# Antibody Recognition of a Helical Surface on TnpV

The target is the TnpV protein from *Eubacterium*, and the binder is an antibody Fv with a heavy and a light chain.

Target sequence: MNITYSQQGDYLLPDLTVPEEMPMPQGRYASLRKTYLMQHHYGLYLNLLTQGKLNAHLTEIQETASRRMAQIIRQMMEIEDVSETLKANNPMKWTGLVNNIQRGAEEQILQELIYN

Starting binder sequence: VH: QVQLQQSDAELVKPGASVKISCKASGYTFANDTIHWVKQKPEQGLEWIGYIELDDGSTKYNEKFKGKATLTADKSSSTAYMQLNSLTSEDSAVYFCKMDGLGYWGQGTTLTVSS VL: DIVMTQSQKFMSTSLGNRVSVTCKASQNVKNYLAWFQQKPGQSPKTLIYSASKRASGVPDRFTGSGSGTDFTLTINNVQSEDLAEYFCQQDETTPLTFGGGTKLEIK

In silico complex, binder last:
Amino acid sequence: MNITYSQQGDYLLPDLTVPEEMPMPQGRYASLRKTYLMQHHYGLYLNLLTQGKLNAHLTEIQETASRRMAQIIRQMMEIEDVSETLKANNPMKWTGLVNNIQRGAEEQILQELIYN
Amino acid sequence: QVQLQQSDAELVKPGASVKISCKASGYTFANDTIHWVKQKPEQGLEWIGYIELDDGSTKYNEKFKGKATLTADKSSSTAYMQLNSLTSEDSAVYFCKMDGLGYWGQGTTLTVSS
Amino acid sequence: DIVMTQSQKFMSTSLGNRVSVTCKASQNVKNYLAWFQQKPGQSPKTLIYSASKRASGVPDRFTGSGSGTDFTLTINNVQSEDLAEYFCQQDETTPLTFGGGTKLEIK
Repeated sequence: MNITYSQQGDYLLPDLTVPEEMPMPQGRYASLRKTYLMQHHYGLYLNLLTQGKLNAHLTEIQETASRRMAQIIRQMMEIEDVSETLKANNPMKWTGLVNNIQRGAEEQILQELIYN
Repeated sequence: QVQLQQSDAELVKPGASVKISCKASGYTFANDTIHWVKQKPEQGLEWIGYIELDDGSTKYNEKFKGKATLTADKSSSTAYMQLNSLTSEDSAVYFCKMDGLGYWGQGTTLTVSS
Repeated sequence: DIVMTQSQKFMSTSLGNRVSVTCKASQNVKNYLAWFQQKPGQSPKTLIYSASKRASGVPDRFTGSGSGTDFTLTINNVQSEDLAEYFCQQDETTPLTFGGGTKLEIK
């Protein structure tokens, strides 16, 4: 294990690296979750990192968030009757509904999975 | 309206492999997730795993890793489940299911008999 | 793994009555709970998703309630076609898990 330090804001923090069983996940929600833990729950971040469980946690977050986003959007589109027919007949209403649905779904996912 | 059509029932010998298909049709969203579920007579339902039709990503129940392999053909909107090294414990009805609103396939009965 | 428990394996009732099927989760699953109906020889049919939302085409005599760990499916004015097995399922955490089922008999 190598211990080096890097600047984060006004603080010099140790760069803690330990062997991980899983690769670092790629994706927006994994990145947001990692940043949130480092900034607001540093103790939990270190516990996950030193136990070799950080990348597994971030992977689970990314997979769950992505699936939940698609799930909520699909459900809300059926409720709001968002269809190809609506897109053809009233593209402005269609765009407004889609944007609202996507925004609402992401707000829920951020609150439930990312920022807690 | 979304429909899931599964392949026909299979009668196979122990040690063989089988591949069950699940074709999605109707209105589909950009990211369709297909779950696979096992049901034995007089027993509950067991979740096997899911596959994302758009990129082939999978998640498995640990109990079924090595037993089941999930694949997909995006161009035909078809998910597949291969079951290997079949034993009588694999005799069951297998369902595919669309994530979210919960549309179910009709089921595929697998009988493993010597 | 989250264990889903349906404590009653069998229930018997008469036409027109109200029955309640319960489901308990071993940990908080928020509202990520679905109810399925399976008639003999058929595939499951989704009745309720998100704990309380009826799926398309499901009669309003089926209602879901609860959140967290305790959930209830209520069937009002039971009809003969409600002869089936009812399962709950949590969708909060993988592996997704099902309750053991409750078989409803109509006297």

Every structure and every binding outcome described here comes from a computer model; nothing has been measured at the bench. Residues are numbered sequentially along each chain as shown.

## Heavy CDR-H3 and light CDR-L3

The first mutation is D to W at position 99 of the heavy chain, in CDR-H3. In the parent sequence, the name used here for the best design at each point, D99 hydrogen-bonds to target Q71, and its backbone hydrogen-bonds to target R74. The mutant is expected to be a far weaker binder, and the parent sequence stays as it is. The model cannot place the mutant reliably, so W99 has no contacts worth reading. A likely reason is the loss of the acidic group on a target surface that presents arginines.

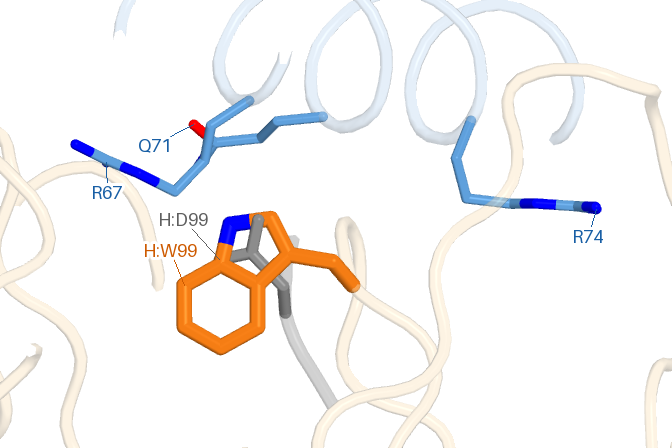
Heavy D99W in close-up, with the old side chain in gray, the new one in orange and target residues R67, Q71 and R74 in blue. The close-ups each come from a single predicted structure, whose polar contacts are dashed; the text goes by what most predictions agree on, which may be fewer bonds.

The next mutant combines heavy D99 to S with two light-chain mutations, Y to N at position 32 and T to H at position 94. D99 has the contacts just described. Light Y32, in CDR-L1, lies against target R68 and E112 and hydrogen-bonds to E112, while light T94, in CDR-L3, has no lasting target contact. The modelled interface deteriorates severely, and the parent sequence is kept. No dependable binding arrangement emerges. Serine is polar but uncharged, so losing the acid may again matter, though the three mutations cannot be separated.

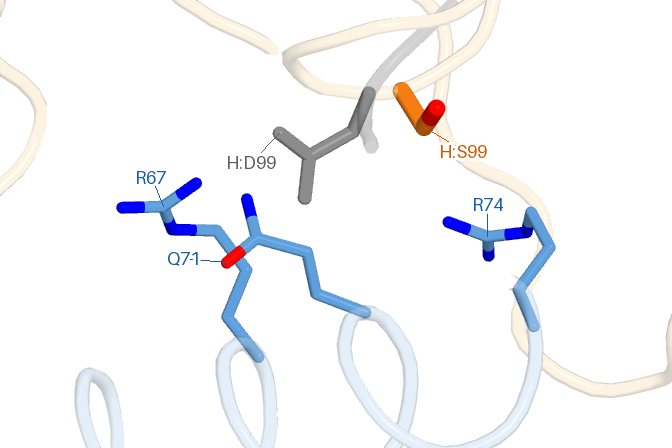
Heavy D99S, laid onto the parent's pose, beside target residues R67, Q71 and R74.

Light L96, also in CDR-L3, only grazes target R67. Here it is mutated from L to E. The modelled interaction gets weaker, by a clear but not drastic margin, and the parent sequence is unchanged. Yet E96 forms a salt bridge with R67, just as its charge would suggest. The contacts do not explain the result, which is a useful warning: a new salt bridge does not guarantee a better predicted interface.

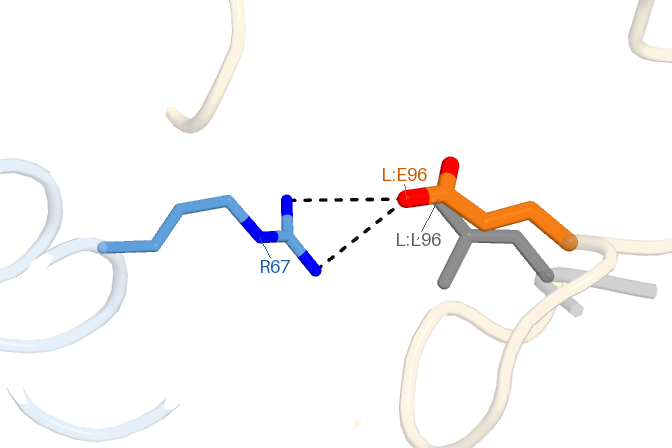
Light L96E beside target residue R67.

Three mutations come together next: L to R at heavy position 101, Y to H at light position 49 and D to E at light position 91. Heavy L101 covers target Q75 and E78, and light Y49 rests on Q75. Light D91 makes salt bridges with target R67 and R68, a side-chain hydrogen bond to Q71 and a backbone hydrogen bond to R68. This mutant is predicted to bind much less well, so the parent sequence remains. The model gives no trustworthy placement. D91 to E even preserves the negative charge, so the old contacts do not show which mutation is at fault.

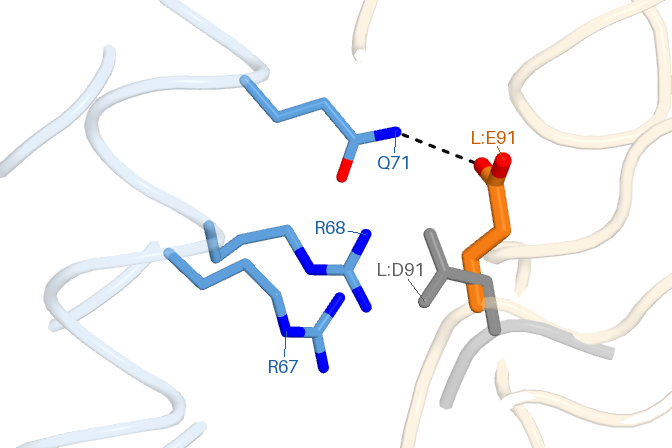
Light D91E beside target residues R67, R68 and Q71.

Another triple mutant changes the heavy chain only: F to Q at position 29, H to I at position 35 and D to Y at position 99. F29, in CDR-H1, sits against target R74 and M77. H35 makes only slight contact with R67, and D99 has its bonds to Q71 and R74. The modelled interface deteriorates greatly, and none of these mutations is carried forward. Once more the binder has no reliable position. The mutant gives up both an aromatic ring near M77 and an acid near arginines; either loss could contribute, but the combination hides their shares.

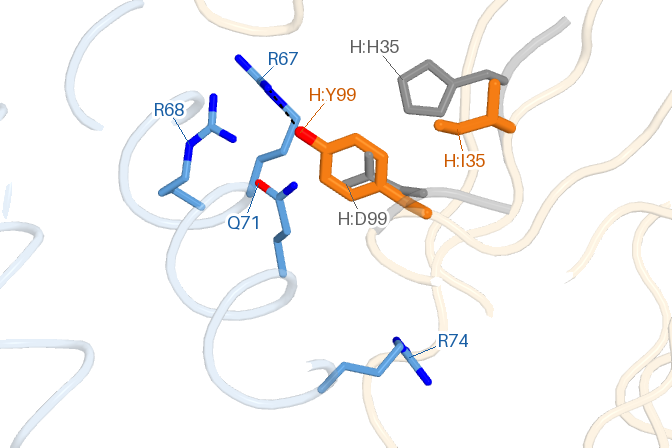
Heavy D99Y and H35I beside target residues R67, R68, Q71 and R74.

## Light CDR-L1 and heavy CDR-H2

Light Y32 is now mutated alone, from Y to G. The tyrosine lies over target R68 and E112 and hydrogen-bonds to E112. The mutant is expected to be a far weaker binder, and Y32 stays in the parent sequence. No placement of the mutant can be trusted. Glycine has no side chain with which to cover R68 or reach E112, which probably accounts for much of the predicted loss.

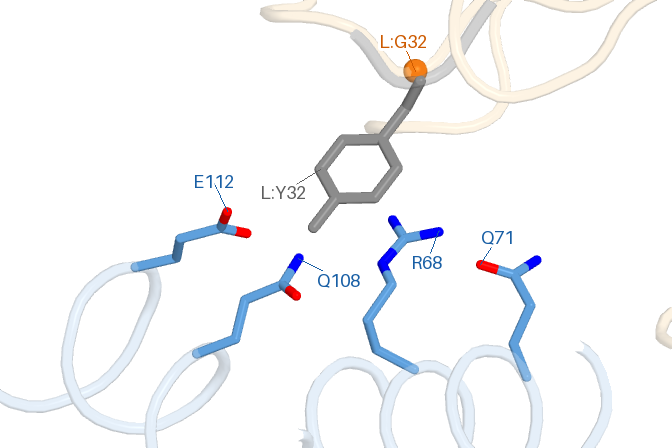
Light Y32G, laid onto the parent's pose, beside target residues R68, Q71, Q108 and E112.

In CDR-H2, heavy Y50 rests its ring on target R67. The mutation is Y to K at position 50. The modelled interaction gets much weaker, and the parent sequence keeps its tyrosine. The model offers no clear new contacts for K50. Lysine replaces an aromatic ring with a positive charge facing a positively charged arginine, so repulsion is a plausible cause.

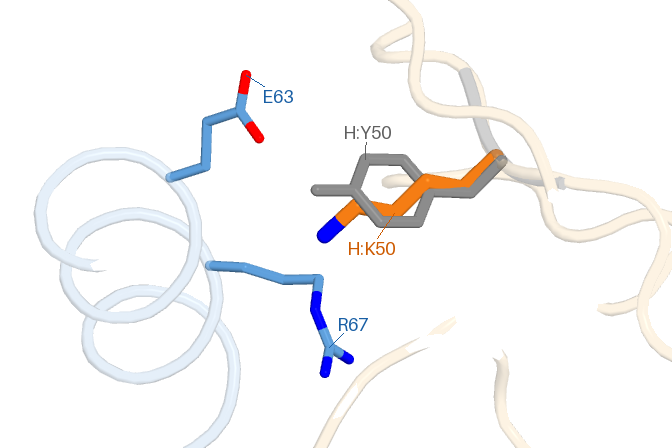
Heavy Y50K, laid onto the parent's pose, beside target residues E63 and R67.

## Heavy CDR-H1 and its neighbors

Heavy N31, in CDR-H1, contributes a backbone hydrogen bond to target R74. The mutation is N to R at position 31. The modelled interface improves, and R31 enters the parent sequence. Its new contacts are modest: the arginine brushes target S66 and A70, and the backbone bond to R74 is no longer seen. These contacts do not account for the predicted improvement.

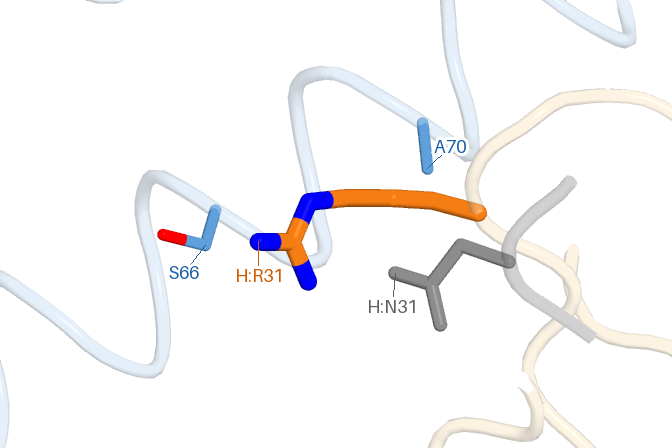
Heavy N31R beside target residues S66 and A70.

With R31 in place, three mutations are made: T to Y at heavy position 33, D to A at heavy position 99 and T to I at light position 94. T33 now touches target R67. D99 has a salt bridge with R67 and a hydrogen bond to Q71, and light T94 has no steady contact. The modelled interface deteriorates badly, and the parent sequence does not change. Y33 spreads over S66, R67 and A70, and I94 grazes R67, but A99 reaches only Q71. Heavy F29 gains contact with I73, while heavy L101 loses R74. The missing acid at position 99 is a reasonable suspect, but not an isolated one.

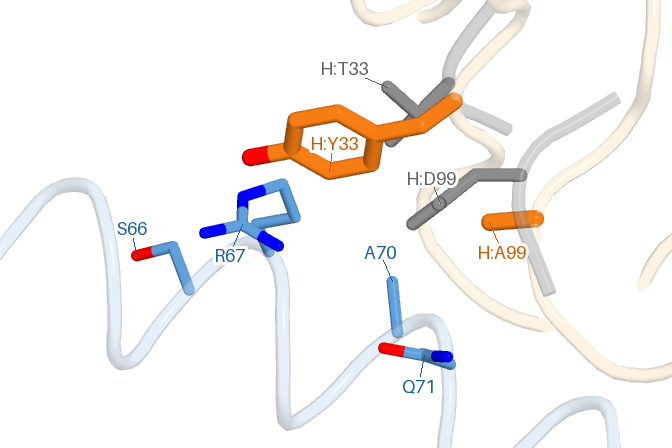
Heavy D99A and T33Y beside target residues S66, R67, A70 and Q71.

The following mutant carries Y to M at position 27, T to I at position 28 and D to E at position 99, all in the heavy chain. Y27 lies against target S83 and E84 and hydrogen-bonds to W94. T28 has no steady contact, and D99 has its salt bridge to R67 and hydrogen bond to Q71. This mutant is expected to be a stronger binder, and all three mutations join the parent sequence. M27 now reaches V82, S83, E84 and W94, with backbone hydrogen bonds to R74 and E84. I28 just meets R74. E99 covers R67, A70 and Q71 and keeps the bond to Q71, but not the salt bridge. R31 gains M69. On the debit side, heavy G100 loses its backbone bond to Q75, and light D91 exchanges its salt bridges with R67 and R68 for a backbone bond to R67. Nonpolar, flexible methionine plausibly suits V82 and W94, although the credit belongs to the set.

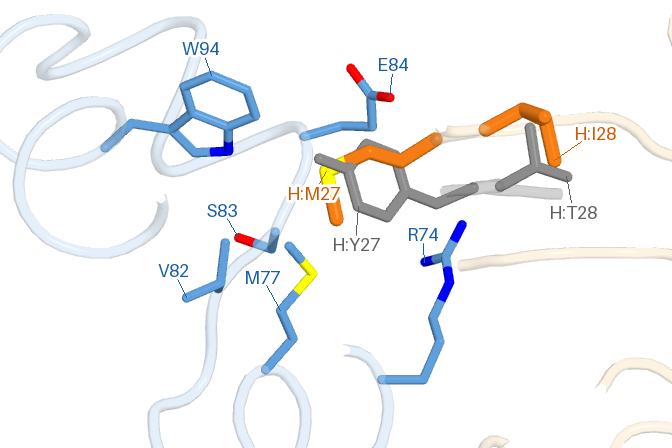
Heavy Y27M and T28I beside target residues R74, M77, V82, S83, E84 and W94.

## Heavy CDR-H3 and CDR-H1 side by side

Heavy L101, in CDR-H3, now rests on target R74. It is mutated from L to Y. The modelled binding is essentially unchanged, and the parent sequence retains leucine. Y101 turns to E78, where heavy Y103 also gains contact and a hydrogen bond. In exchange, the backbone bond from M27 to E84 and the contact of light S56 with E78 disappear. Gains and losses seem to offset one another.

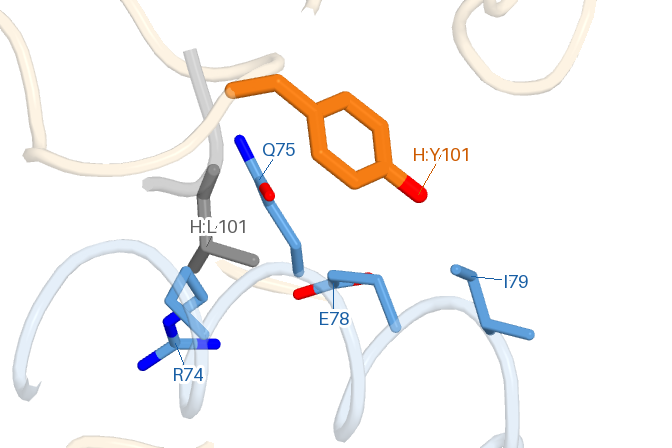
Heavy L101Y beside target residues R74, Q75, E78 and I79.

Next comes I to Y at heavy position 28. The isoleucine has only marginal contact with target R74. The mutant is predicted to be a much weaker binder, so I28 remains. Y28 meets R74 just as lightly, but the whole pose shifts. M27 loses its contacts with V82 and S83 and its backbone bond to R74, even as heavy E99 forms a salt bridge with R67 and light D91 regains its salt bridges with R67 and R68. The larger side chain may disturb its neighbor M27.

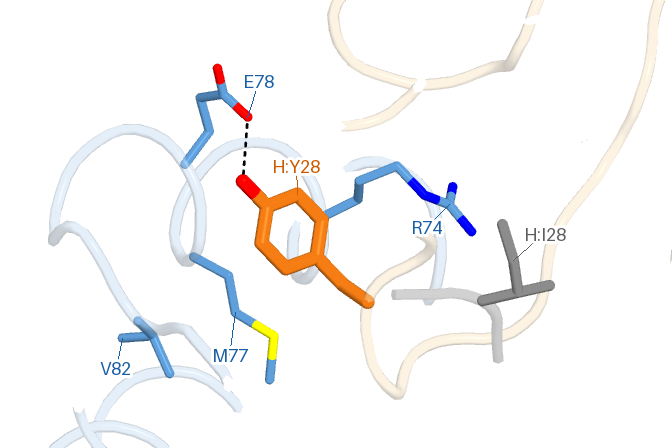
Heavy I28Y, with the old binder laid onto the new pose, beside target residues R74, M77, E78 and V82.

Heavy F29 sits against target R74, M77 and W94. The mutation F to Y at position 29 adds a single hydroxyl group. The modelled interaction gets weaker, and the parent sequence keeps phenylalanine. Y29 hydrogen-bonds to Q102 and lies against I73, M77 and Q102, but leaves R74 and W94. Heavy E99 gains a salt bridge with R67 and Y103 a hydrogen bond to E78; M27 loses its backbone bond to E84, E99 its contact with A70, and light S56 its contact with E78. The polar hydroxyl probably draws the ring toward Q102, at the expense of W94.

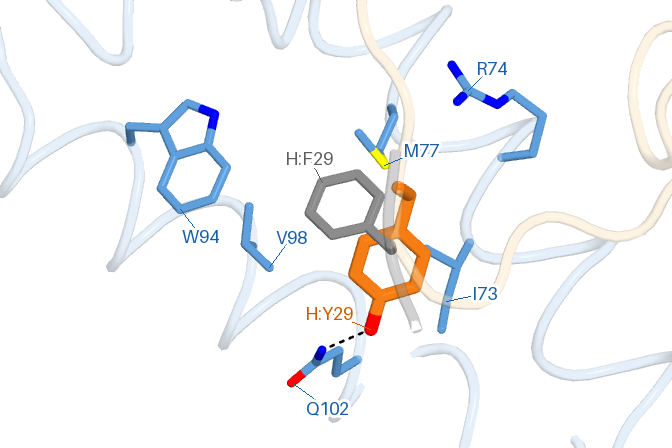
Heavy F29Y beside target residues I73, R74, M77, W94, V98 and Q102.

Three more mutations are combined: G to F at heavy position 26, F to L at heavy position 29 and T to S at light position 94. G26 scarcely meets target E84, F29 has the contacts just given, and T94 grazes R67. The modelled interface deteriorates, though not drastically, and the parent sequence stands. F26 lies on R74 and E84, L29 keeps all of F29's neighbors, and S94 touches nothing steadily. M27 exchanges V82, S83 and E84 for K87, while R31 gains a hydrogen bond to S66 and E99 a salt bridge with R67. The bulky F26 may crowd M27, but the combination leaves this open.

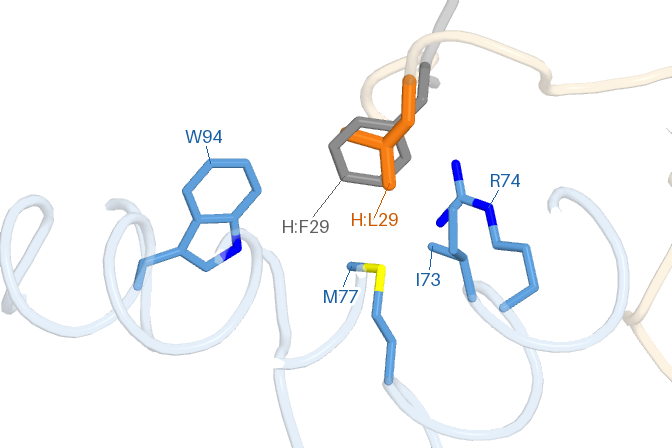
Heavy F29L beside target residues I73, R74, M77 and W94.

Position 29 changes again, from F to E, along with Y to F at light position 49 and D to I at light position 91. F29 still covers R74, M77 and W94, and Y49 rests on Q75. D91 makes a side-chain hydrogen bond to Q71 and backbone bonds to R67 and R68. The mutant is expected to bind far more weakly, and the parent sequence is retained. There is no dependable pose to interpret. A charge at 29 is a poor match for M77 and W94, and isoleucine at 91 cannot replace the side-chain bond to Q71; which matters more is unknown.

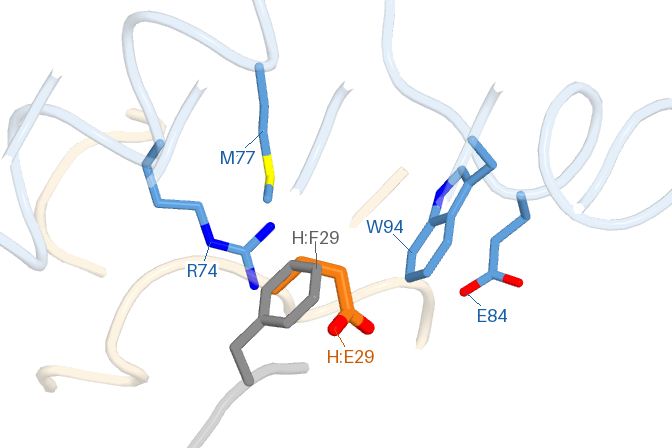
Heavy F29E, laid onto the parent's pose, beside target residues R74, M77, E84 and W94.

## CDR-H2, the light chain and CDR-H1

Heavy Y50, resting on target R67, is mutated from Y to W. The modelled interface deteriorates sharply, so tyrosine stays. W50 still lies on R67, and there are gains elsewhere: E99 forms a salt bridge with R67, and Y103 contacts and hydrogen-bonds to E78. However, M27 loses its backbone bond to E84, and both M27 and F29 lose W94. The larger ring may fit less well here, with effects that reach CDR-H1.

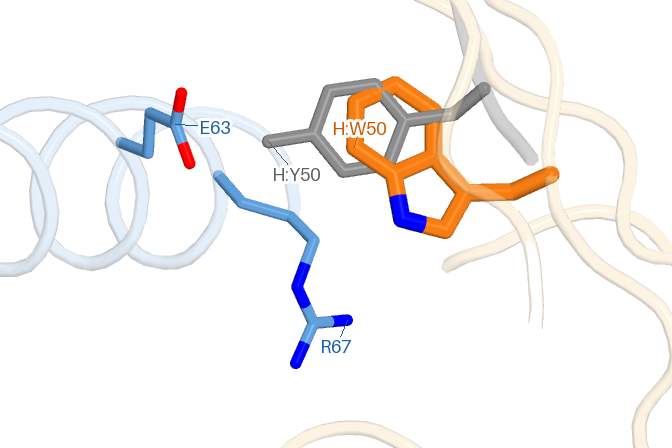
Heavy Y50W beside target residues E63 and R67.

A further triple mutant has T to H at heavy position 33, Y to S at light position 32 and D to F at light position 91. T33 now makes only faint contact with target A70. Y32 covers R68 and E112 and hydrogen-bonds to both, while D91 bonds to Q71, R67 and R68 as before. The modelled interaction gets much weaker, and the parent sequence is unchanged. The binder adopts a different pose: H33 sits on T95, S32 hydrogen-bonds to K93, and F91 lies against K93. The light chain has given up both a tyrosine and an acid that face target arginines, a plausible but unseparated cause.

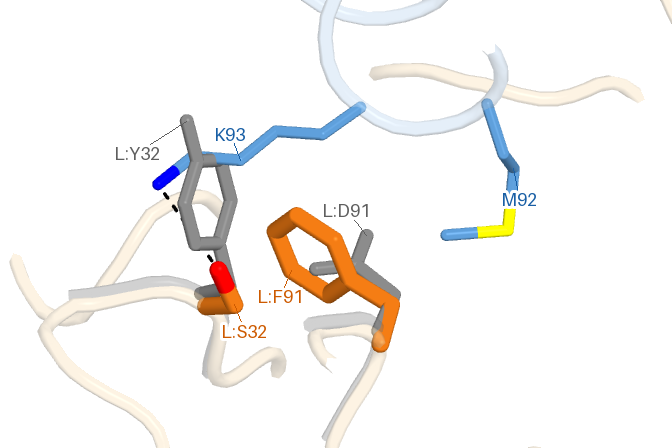
Light D91F and Y32S, with the old binder laid onto the new pose, beside target residues M92 and K93.

Now T to H at heavy position 33 is made alone, starting from the same faint contact with A70. The modelled interface improves, and H33 joins the parent sequence. The histidine hydrogen-bonds to S66 and lies against S66, R67 and A70. Its larger, polar ring probably fills space that threonine leaves open. This also suggests that H33 by itself is not what undid the triple mutant.

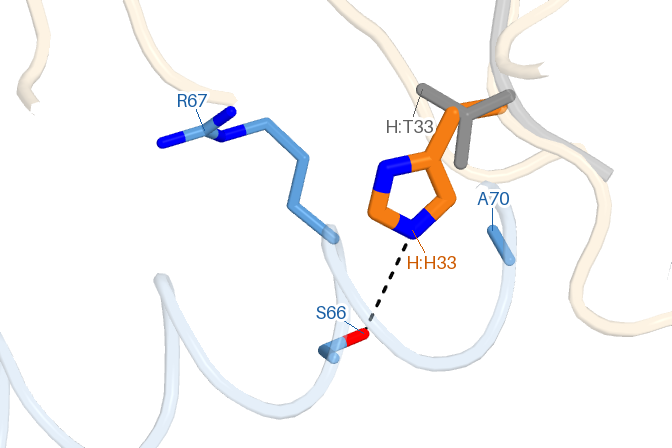
Heavy T33H beside target residues S66, R67 and A70.

The last parent sequence is the best overall, and it is predicted to bind far better than the starting design. It carries Y27M, T28I, N31R, T33H and D99E, all in the heavy chain.

Final binder sequence: VH: QVQLQQSDAELVKPGASVKISCKASGMIFARDHIHWVKQKPEQGLEWIGYIELDDGSTKYNEKFKGKATLTADKSSSTAYMQLNSLTSEDSAVYFCKMEGLGYWGQGTTLTVSS VL: DIVMTQSQKFMSTSLGNRVSVTCKASQNVKNYLAWFQQKPGQSPKTLIYSASKRASGVPDRFTGSGSGTDFTLTINNVQSEDLAEYFCQQDETTPLTFGGGTKLEIK

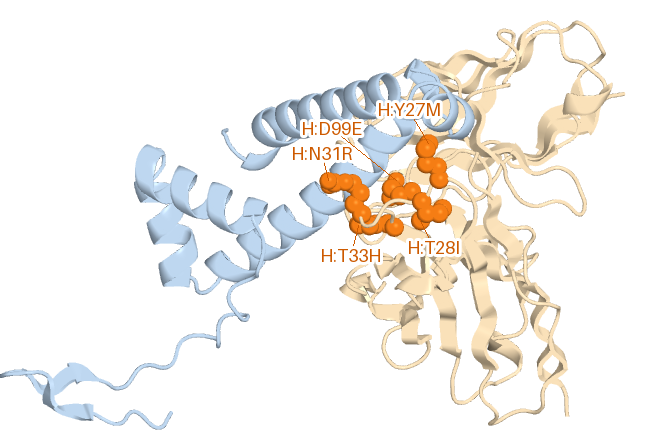
The whole final complex, with the target in pale blue, the binder in pale orange and the side chains that differ from the start as orange spheres.

## What this target wants from a binder

The predictions favor a binder that treats this surface as a helical face rich in arginine, with a nonpolar patch at one edge.

At that edge, around target M77, V82 and W94, they favor nonpolar side chains from heavy CDR-H1. F29 is the best residue tried at its position: tyrosine alone is predicted to be weaker, and leucine, glutamine and glutamate appear only in combinations that also do worse. M27 serves well beside it, though it arrived together with I28 and E99. Bulk at position 28 is best avoided, since tyrosine there displaces the pose.

Along the middle of the face, H33 suits S66, R67 and A70. Tyrosine makes similar contacts there but was tried only alongside the loss of the acid at 99, so it remains unresolved. R31 is favored for reasons the contacts do not show.

Facing target R67 and Q71, heavy position 99 appears to need an acid. Tryptophan alone fails badly in the model, as do the combinations containing serine, tyrosine or alanine, while glutamate belongs to a favored set. Light D91 probably plays a related part, but every mutation there came with others. More acid is not automatically better: light L96E gains a salt bridge and is still predicted to be weaker.

Tyrosines carry much of the rest. Heavy Y50 against R67 tolerates neither lysine nor tryptophan in these predictions, so both charge and size seem to matter. Light Y32, between R68 and E112, should keep its ring and its hydrogen bond. Heavy K59, never varied, pairs its positive charge with target E63 and is sensibly left alone. Heavy position 101 is more forgiving, with leucine and tyrosine predicted to be about equal.

The broader lesson is to judge a mutation by the whole interface. Several mutants gain a bond at one point while losing contacts elsewhere, and the model often ranks them lower.